The starting design is a nanobody set against a NIPSNAP domain-containing protein from Alphaproteobacteria. All structures and outcomes here are computed rather than measured, with each effect resting on how a structure prediction model scores the interface.

Target sequence: MTLSAISRYRGGAIDEVAPLARTLKGIYLKYGVGYRLSRFQTGPNEGEWLVIVTYADATAYEKAQALLAQDLECQQVFIEIAKFAKRISREMVVDLDL

Starting nanobody: QVQLQESGGGLVQAGGSLRLSCAASGSISDDDAVTWYRQAPGKQREWVATMFSPRNLLYASSVEGRFTLSRDNAKNTVYLQMNSLKPEDTAVYYCNLDSPFPFYWGQGTQVTVSS

Here is the predicted structure of the unmutated complex.
């Protein structure tokens, strides 16, 4: 079953966020992991960033976590993100096969 | 800076049990996922188990049913209870936060399972 990590972040202008997000997307793609970045346009979270990271199954999650934990470029991207953004929440979801 | 310290490793016979501890120098939020990894000599570090929350746990297929995660929030500690140990579980075990900043590795704790 497909797993996704759904994260909300507060902070960062688009010209700060976009280059880092492009780099991160490329890193995740290298490990077979889906990455999507969106911004809330309305509602109580308006202006926050929504990050969705998608893994094909639990085995794909295993492999990706081990590889990402050793990836220095990935770690550097998150160090840079921390300078202007704060993670508000992170939730794991599974897709129902409907 | 939050630092994680692993402990509880040792030498044990196959079929035996150990409990590993991952102690944090500061508070671990319920939103902070804690992940165990292991690395055998000459092999890549592999994922073992993640506590996404006290109620949302994920295990590698090789350890599911044998290993159990738990948390003591008062002590800022996550435990890995390892039962029915096999020689292939021999490795250095590491814990880390599965957050945007998982860039600190501790020294790990050695687990050796003799046949």
């Amino acid at each position: 079953m497909t797993l996704s990590a759904i994260s909300r972040y507060r902070g960062g202008a688009i010209d700060e966020v976009a280059p880092l997000a492009r780099t991160l997307k490329g890193i995740y793609l290298k490990y077979g992991v889906g990455y999507r970045l969106s911004r809330f346009q309305t509602g109580p979270n308006e202006g926050e960033w929504l990050v969705i990271v998608t893994y094909a199954d639990a085995t794909a999650y295993e492999k990706a976590q081990a590889l990402l934990a050793q990836d220095l470029e990935c770690q550097q991207v998150f160090i840079e993100i921390a300078k202007f953004a704060k993670r508000i929440s992170r939730e794991m979801v599974v897709d129902l096969d409907l | 800076q939050v630092q994680l310290q692993e402990s509880g490793g040792g030498l044990v016979q196959a079929g035996g049990s150990l409990r590993l501890s991952c102690a944090a120098s500061g508070s671990i939020s319920d939103d902070d996922a804690v992940t165990w990894y292991r690395q055998a000599p000459g092999k890549q570090r592999e994922w073992v188990a993640t506590m996404f929350s006290p109620r949302n746990l994920l295990y590698a297929s090789s350890v599911e049913g044998r290993f159990t995660l738990s948390r003591d929030n008062a002590k800022n500690t996550v435990y890995l209870q390892m039962n029915s140990l096999k020689p292939e579980d021999t490795a250095v075990y590491y814990c880390n936060l599965d957050s945007p900043f998982p860039f600190y590795w501790g020294q790990g704790t050695q687990v050796t399972v003799s046949s």

Numbering runs sequentially along each chain and follows no antibody scheme. The nanobody lies against a helical stretch of the target and the neighbouring strands, using both its loops and its framework. From the framework, Y37 and W105 rest on target A69, and W47 on target Y61 and E62. In CDR2, F52 and L58 also meet target Y61, with F52 reaching target M92. CDR1 addresses target R87 through a backbone hydrogen bond from D31 and a salt bridge from D32. In CDR3, D98 hydrogen bonds to target Y61 and Q65, while F101 lies on target F78 and F103 on target Q75.

Each step edits the nanobody and is compared with the parent sequence, meaning the best design up to that point.

## Step 1: positions 50, 52 and 101

The edits are T to H at position 50, F to G at position 52 and F to L at position 101. T50 only grazes target Y61, F52 packs against target Y61 and M92, and F101 against target F78.

Predicted binding is reduced, and the model cannot place the variant with confidence. Losing two aromatic rings from the interface is a plausible cause, though the three edits cannot be separated.

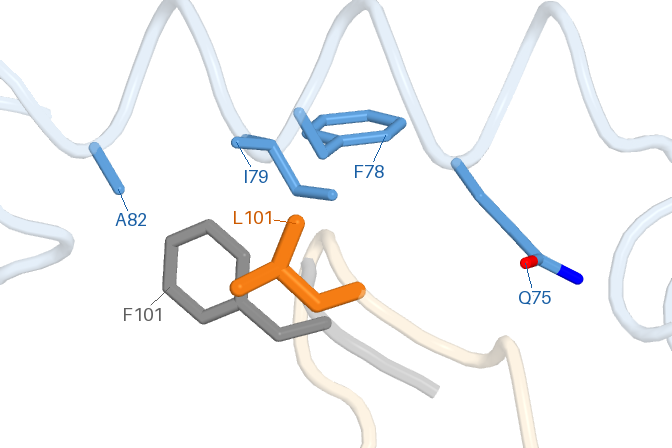
F to L at position 101 beside target Q75, F78, I79 and A82, with the old side chain gray, the new one orange and target residues blue. In every panel, a dashed line is a polar contact in that particular model; the description keeps to bonds found in a majority of the models.

## Step 2: position 103

The edit is F to W at position 103, where the CDR3 phenylalanine rests on Q75 in the target's helical region.

The variant scores below the parent sequence and has no reliable pose. The larger indole may be hard to accommodate with the surrounding residues as they stand, but there are no contacts to confirm this.

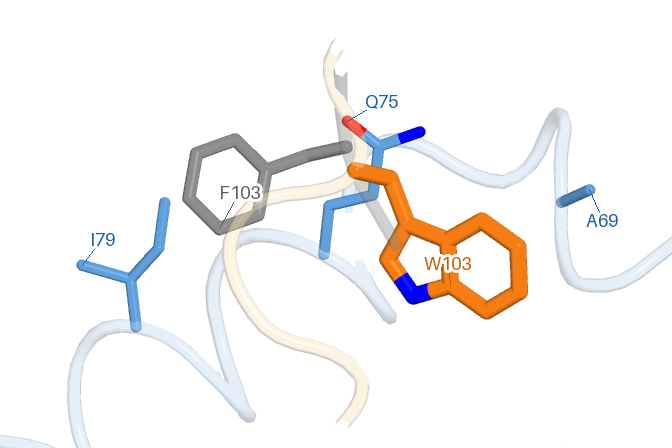
F to W at position 103, with target A69, Q75 and I79.

## Step 3: positions 52, 100 and 103

This step combines F to Y at position 52, P to N at position 100 and F to W at position 103. F52 sits on target Y61 and M92, P100 just brushes target R87, and F103 lies on target Q75.

Predicted binding is improved, and this becomes the parent sequence. Y52 hydrogen bonds to target Y61 and packs against target R90 and M92. N100 lies along target K86 and R87 and hydrogen bonds to the backbone of R87, while W103 spreads over target A69, Q75 and F78. The salt bridge to target R87 passes from D32 to D98, which gives up its hydrogen bond to target Y61.

Since W103 alone was a predicted loss, its effect evidently depends on its company. Replacing the proline may let CDR3 settle differently, but no single edit can take the credit here.

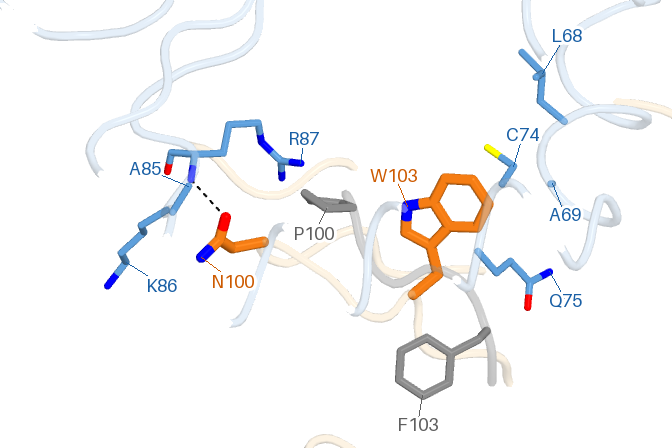
F to W at position 103 and P to N at position 100, with the old binder laid onto the new pose near target A69, Q75, K86 and R87.

## Step 4: position 58

The edit is L to V at position 58. In the parent sequence this CDR2 leucine packs against target Y61 and M92.

The result is a large predicted loss, with no dependable pose. Valine is shorter and branches right next to the backbone, so it probably cannot reach this hydrophobic patch.

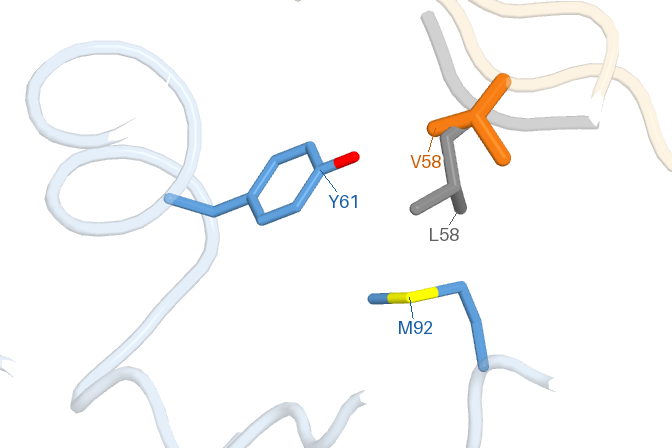
L to V at position 58, with target Y61 and M92.

## Step 5: positions 32, 50 and 103

Here the edits are D to E at position 32, T to Q at position 50 and W to V at position 103. D32 and T50 have only glancing contact with target R87 and Y61, respectively, whereas W103 covers target A69, Q75 and F78.

The variant scores far below the parent sequence, and its placement is uncertain. Shrinking the broad indole to a valine is the obvious suspect, although the other edits may contribute.

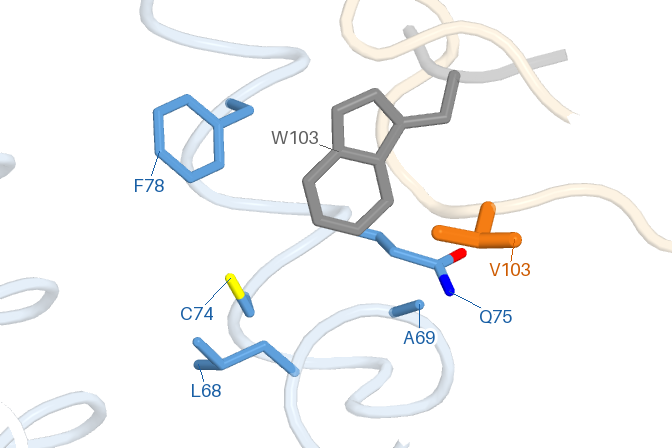
W to V at position 103, with the variant laid onto the earlier pose near target L68, A69, Q75 and F78.

## Step 6: positions 32, 59 and 98

The edits are D to N at position 32, Y to W at position 59 and D to L at position 98. D32 is at the fringe of target R87, and Y59 has no consistent partner. D98 forms salt bridges with target R87 and R90, plus a backbone hydrogen bond to R87.

Predicted binding is sharply reduced, and no convincing complex emerges. Two negative charges disappear from beside the target's arginines. The contacts suggest D98 matters more, though this step alone cannot establish that.

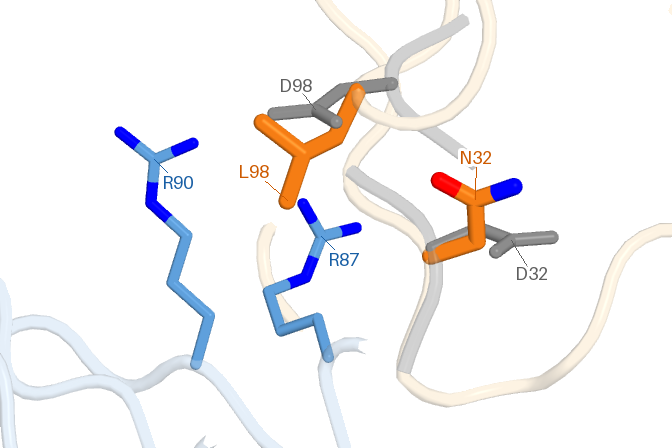
D to L at position 98 and D to N at position 32, with the variant laid onto the earlier pose near target R87 and R90.

## Step 7: position 100

The edit is N to F at position 100. The asparagine runs along target K86 and R87 and hydrogen bonds to the R87 backbone.

This is predicted to diminish binding greatly, and the model settles on no trustworthy pose. A phenyl ring cannot replace the amide's hydrogen bond, and it may also be too bulky so near the target's main chain.

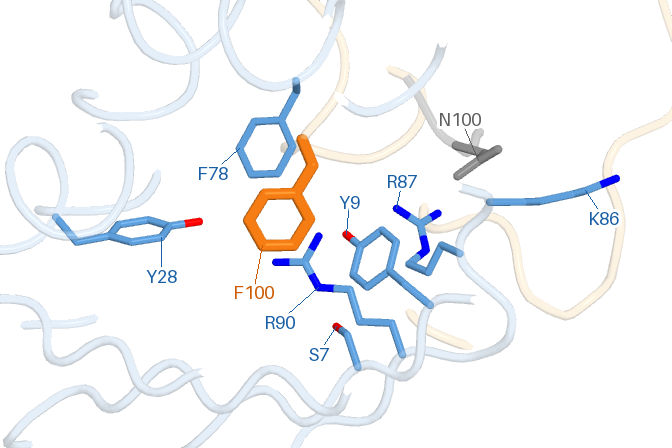
N to F at position 100, with the variant laid onto the earlier pose near target Y9, F78, K86, R87 and R90.

## Step 8: positions 31, 52 and 101

This step makes D to E at position 31, Y to R at position 52 and F to V at position 101. D31 has a backbone hydrogen bond to target R87. Y52 hydrogen bonds to target Y61 and lies on target R90 and M92, and F101 packs against target Y9 and F78.

A large predicted loss follows, without a confident pose. Two aromatic residues are removed and a positive charge is introduced near target R90. Any of these could be responsible.

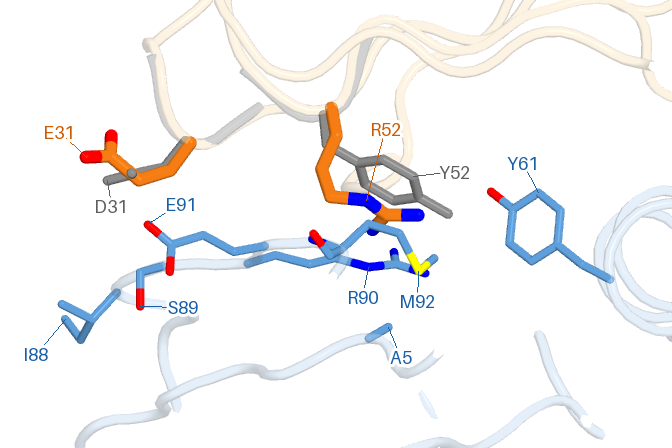
Y to R at position 52 and D to E at position 31, with the variant laid onto the earlier pose near target Y61, R90, E91 and M92.

## Step 9: position 98

Now D to L at position 98 is made by itself, replacing the aspartate that pairs with target R87 and R90.

The variant scores far below the parent sequence and cannot be docked reliably. This edit is therefore enough to produce a loss like that in step 6. Leucine has roughly the shape of aspartate but no charge, which points to the salt bridges as the important feature.

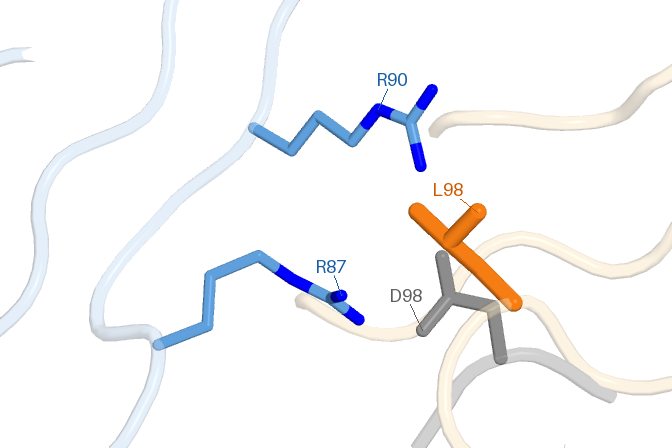
D to L at position 98, with the variant laid onto the earlier pose near target R87 and R90.

## Step 10: position 32

The edit is D to P at position 32, in CDR1, where the aspartate makes only slight contact with target R87.

Predicted binding is reduced. P32 finds no steady partner, and the nanobody shifts. T50 and Y52 gain hydrogen bonds to target E62, but Y37 leaves target A69 and W47 leaves target Y61 and Q65. Proline may alter the shape of the loop, or the lost charge may matter at a distance. Either way, the new bonds do not appear to repay the lost framework packing.

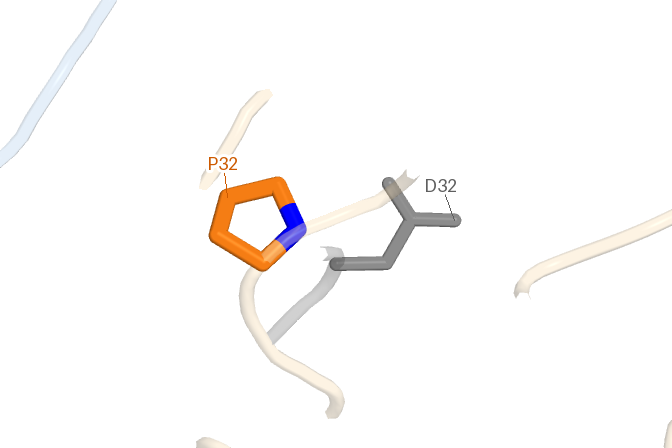
D to P at position 32, with the old binder laid onto the new pose and no target residue close enough to be drawn.

## Step 11: position 58

The edit is L to M at position 58, replacing the leucine that lies on target Y61 and M92.

This is a predicted gain, and M58 is carried forward. Its partners are the same two residues, so the contacts alone do not explain the result. A longer, more flexible side chain may fit the patch more closely, which would agree with the poor showing of the shorter valine.

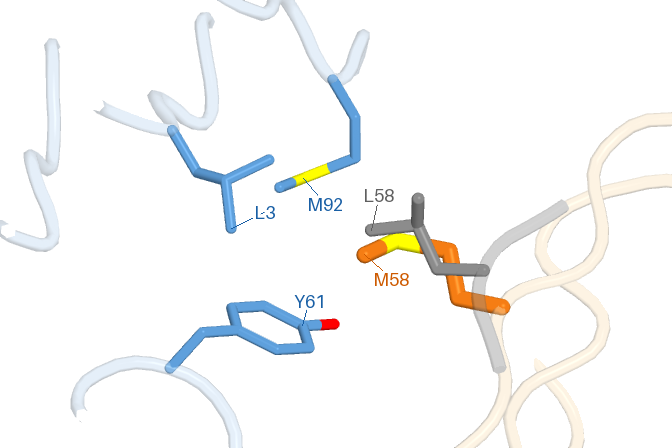
L to M at position 58, with target L3, Y61 and M92.

## Step 12: position 100

N to P at position 100 restores the starting residue, in place of the asparagine that contacts target K86 and R87 and bonds to the R87 backbone.

Predicted binding is greatly reduced, and the pose becomes uncertain. The reversal shows that the parent sequence now depends on N100. Like phenylalanine, proline has no side-chain group for the hydrogen bond, and it also restricts the loop.

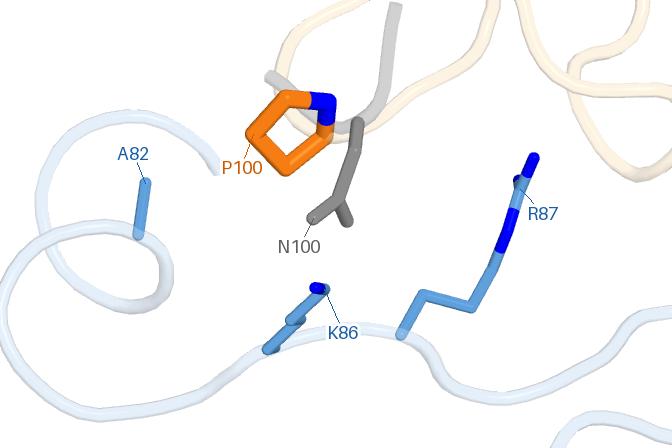
N to P at position 100, with target A82, K86 and R87.

## Step 13: position 98

The edit is D to H at position 98, where the aspartate holds salt bridges to target R87 and R90.

The variant scores far below the parent sequence. H98 packs on target Y61, hydrogen bonds to target E62 and makes a backbone hydrogen bond with target R90. The nanobody moves, with T35 and T50 bonding to target E62 while Y37 and W47 lose packing, much as in step 10. Taken with the leucine result, this suggests that the site needs a negative charge and that polarity alone is insufficient.

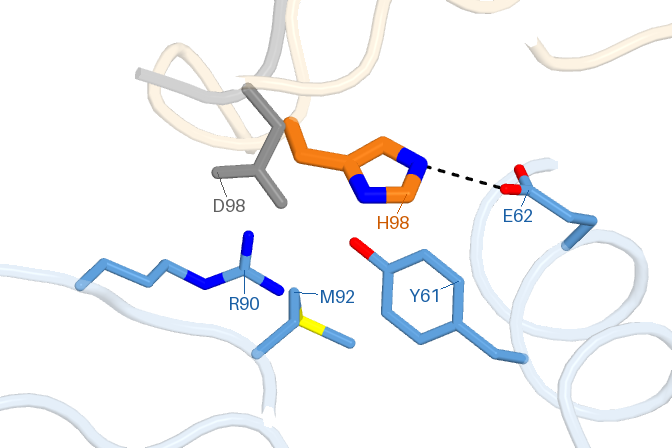
D to H at position 98, with the old binder laid onto the new pose near target Y61, E62, R90 and M92.

## Step 14: position 100

The edit is N to D at position 100. The outgoing amide sits against target K86 and R87, hydrogen bonded to the backbone of the latter.

Despite the similar shape, the predicted loss is large. D100 only skims target R87 and R90, and the backbone bond is gone, although nanobody A60 gains contact with target E62. Asparagine can donate a hydrogen bond to a backbone carbonyl and charged aspartate cannot, which is a likely explanation.

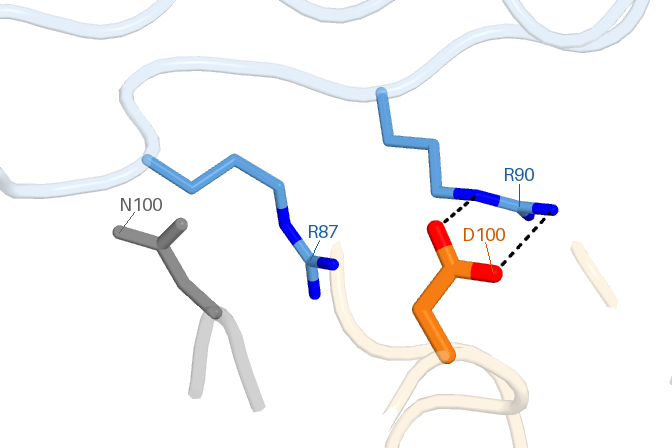
N to D at position 100, with the old binder laid onto the new pose near target R87 and R90.

## Step 15: position 102

The edit is P to W at position 102, where the CDR3 proline scarcely reaches target I79.

It is predicted to boost binding and joins the parent sequence. W102 packs against target I79 and A82, a hydrophobic patch on the helix that proline left largely uncovered. F101 also gains target I81, and nanobody S61 hydrogen bonds to target E62. N100 trades its packing on target R87 for another hydrogen bond, to the backbone of target A85. Both the added surface and a freer loop could contribute.

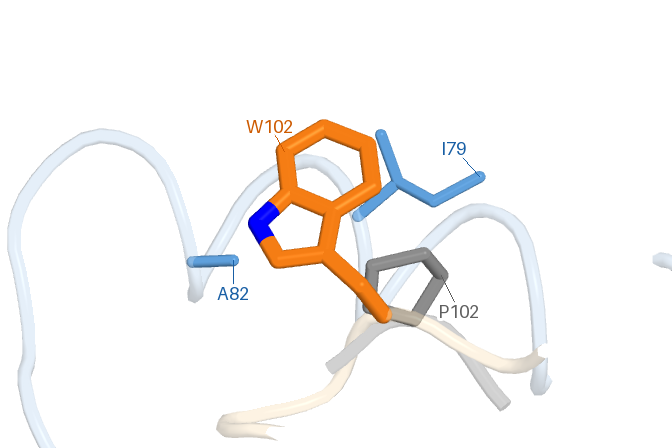
P to W at position 102, with target I79 and A82.

## Step 16: position 100

N to F at position 100 is tried with W102 alongside. The asparagine now bonds to the backbone of target A85 and R87 and packs against target K86.

Predicted binding is again heavily reduced, with no secure pose. The extra hydrophobic contact nearby apparently cannot make up for losing those backbone bonds.

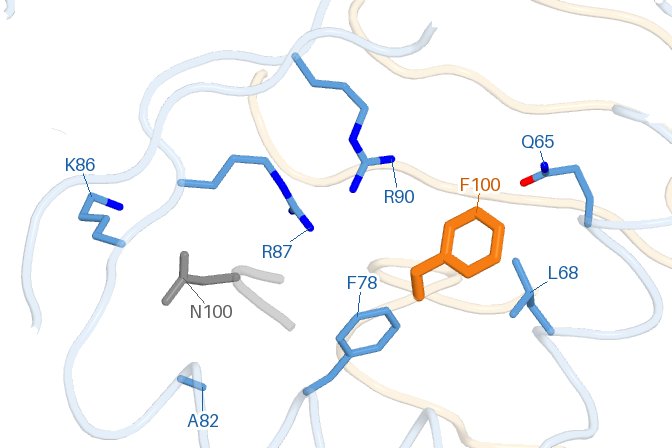
N to F at position 100, with the variant laid onto the earlier pose near target F78, A82, K86 and R87.

## Step 17: position 100

The edit is N to D at position 100, replacing the same amide, with its bonds to the target A85 and R87 backbone and its contact with target K86.

The variant scores far below the parent sequence. D100 does form a salt bridge with target K86, F101 also meets that lysine, and W103 gains target L68 and C74. However, the backbone bonds vanish, W102 leaves target A82 and nanobody S61 loses its bond to target E62. A salt bridge to a flexible lysine seems a poor substitute for holding the target's main chain.

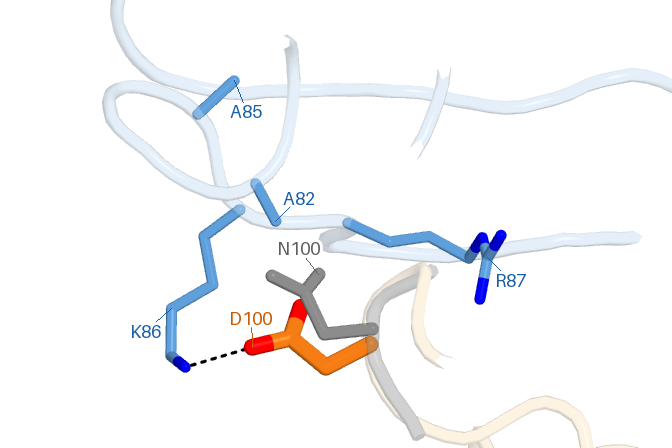
N to D at position 100, with target A82, A85, K86 and R87.

## Step 18: position 102

The edit is W to I at position 102, where the indole lies across target I79 and A82.

Predicted binding is improved, and I102 is kept. It packs against the same two residues, while nanobody S61 loses a hydrogen bond to target E62, so the contacts offer no clear reason. The patch may simply suit a compact aliphatic side chain, which reaches further than proline without the bulk of tryptophan.

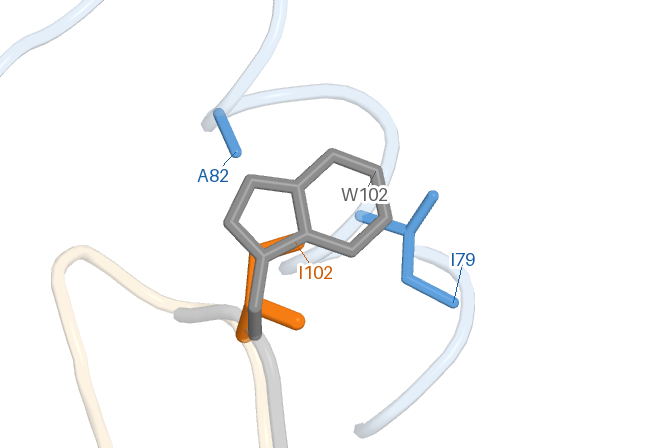
W to I at position 102, with target I79 and A82.

## The final design

The best design comes from step 18. It carries Y52, M58, N100, I102 and W103, scores far above the start and has a confidently predicted interface.

Final nanobody: QVQLQESGGGLVQAGGSLRLSCAASGSISDDDAVTWYRQAPGKQREWVATMYSPRNLMYASSVEGRFTLSRDNAKNTVYLQMNSLKPEDTAVYYCNLDSNFIWYWGQGTQVTVSS

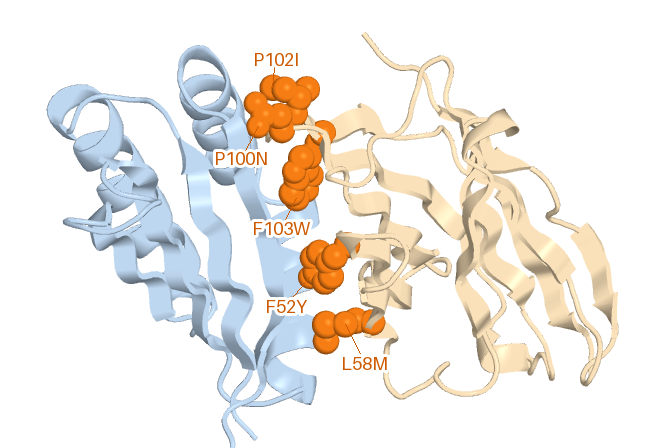
The whole final complex, with the target pale blue, the nanobody pale orange and side chains that differ from the start as orange spheres.

## What this target wants

The predictions favor a hydrophobic CDR3 surface against the target's helical region. F101 meets target Y9, F78, I81, A82 and R87, I102 covers target I79 and A82, and W103 lies on target L68, A69 and F78. Isoleucine does best of the residues tried at 102. Tryptophan at 103 is favored only in context, having helped to form a higher-scoring design with Y52 and N100 after losing on its own.

Beside that surface, the polar requirements are specific. Position 98 wants a negative charge facing target R87. Position 100 wants asparagine's neutral amide, bonded to the backbone of target A85 and R87.

Around target Y61 and M92, the predictions favor a long, flexible hydrophobic residue at 58, along with tyrosine at 52, though that edit was never isolated. The framework completes the interface, with Y37 and W105 on target A69, W47 on target Y61, E62 and Q65, and a backbone hydrogen bond from S61 to target E62.

The changes to avoid are removing the charge at 98, putting phenylalanine, proline or aspartate at 100, shortening 58 to valine and placing proline at 32. Shrinking the aromatics at 52, 101 or 103 also looks risky, although this was tried only in combinations. New hydrogen bonds to target E62 bring no predicted benefit when they come with a shifted pose and lost framework packing.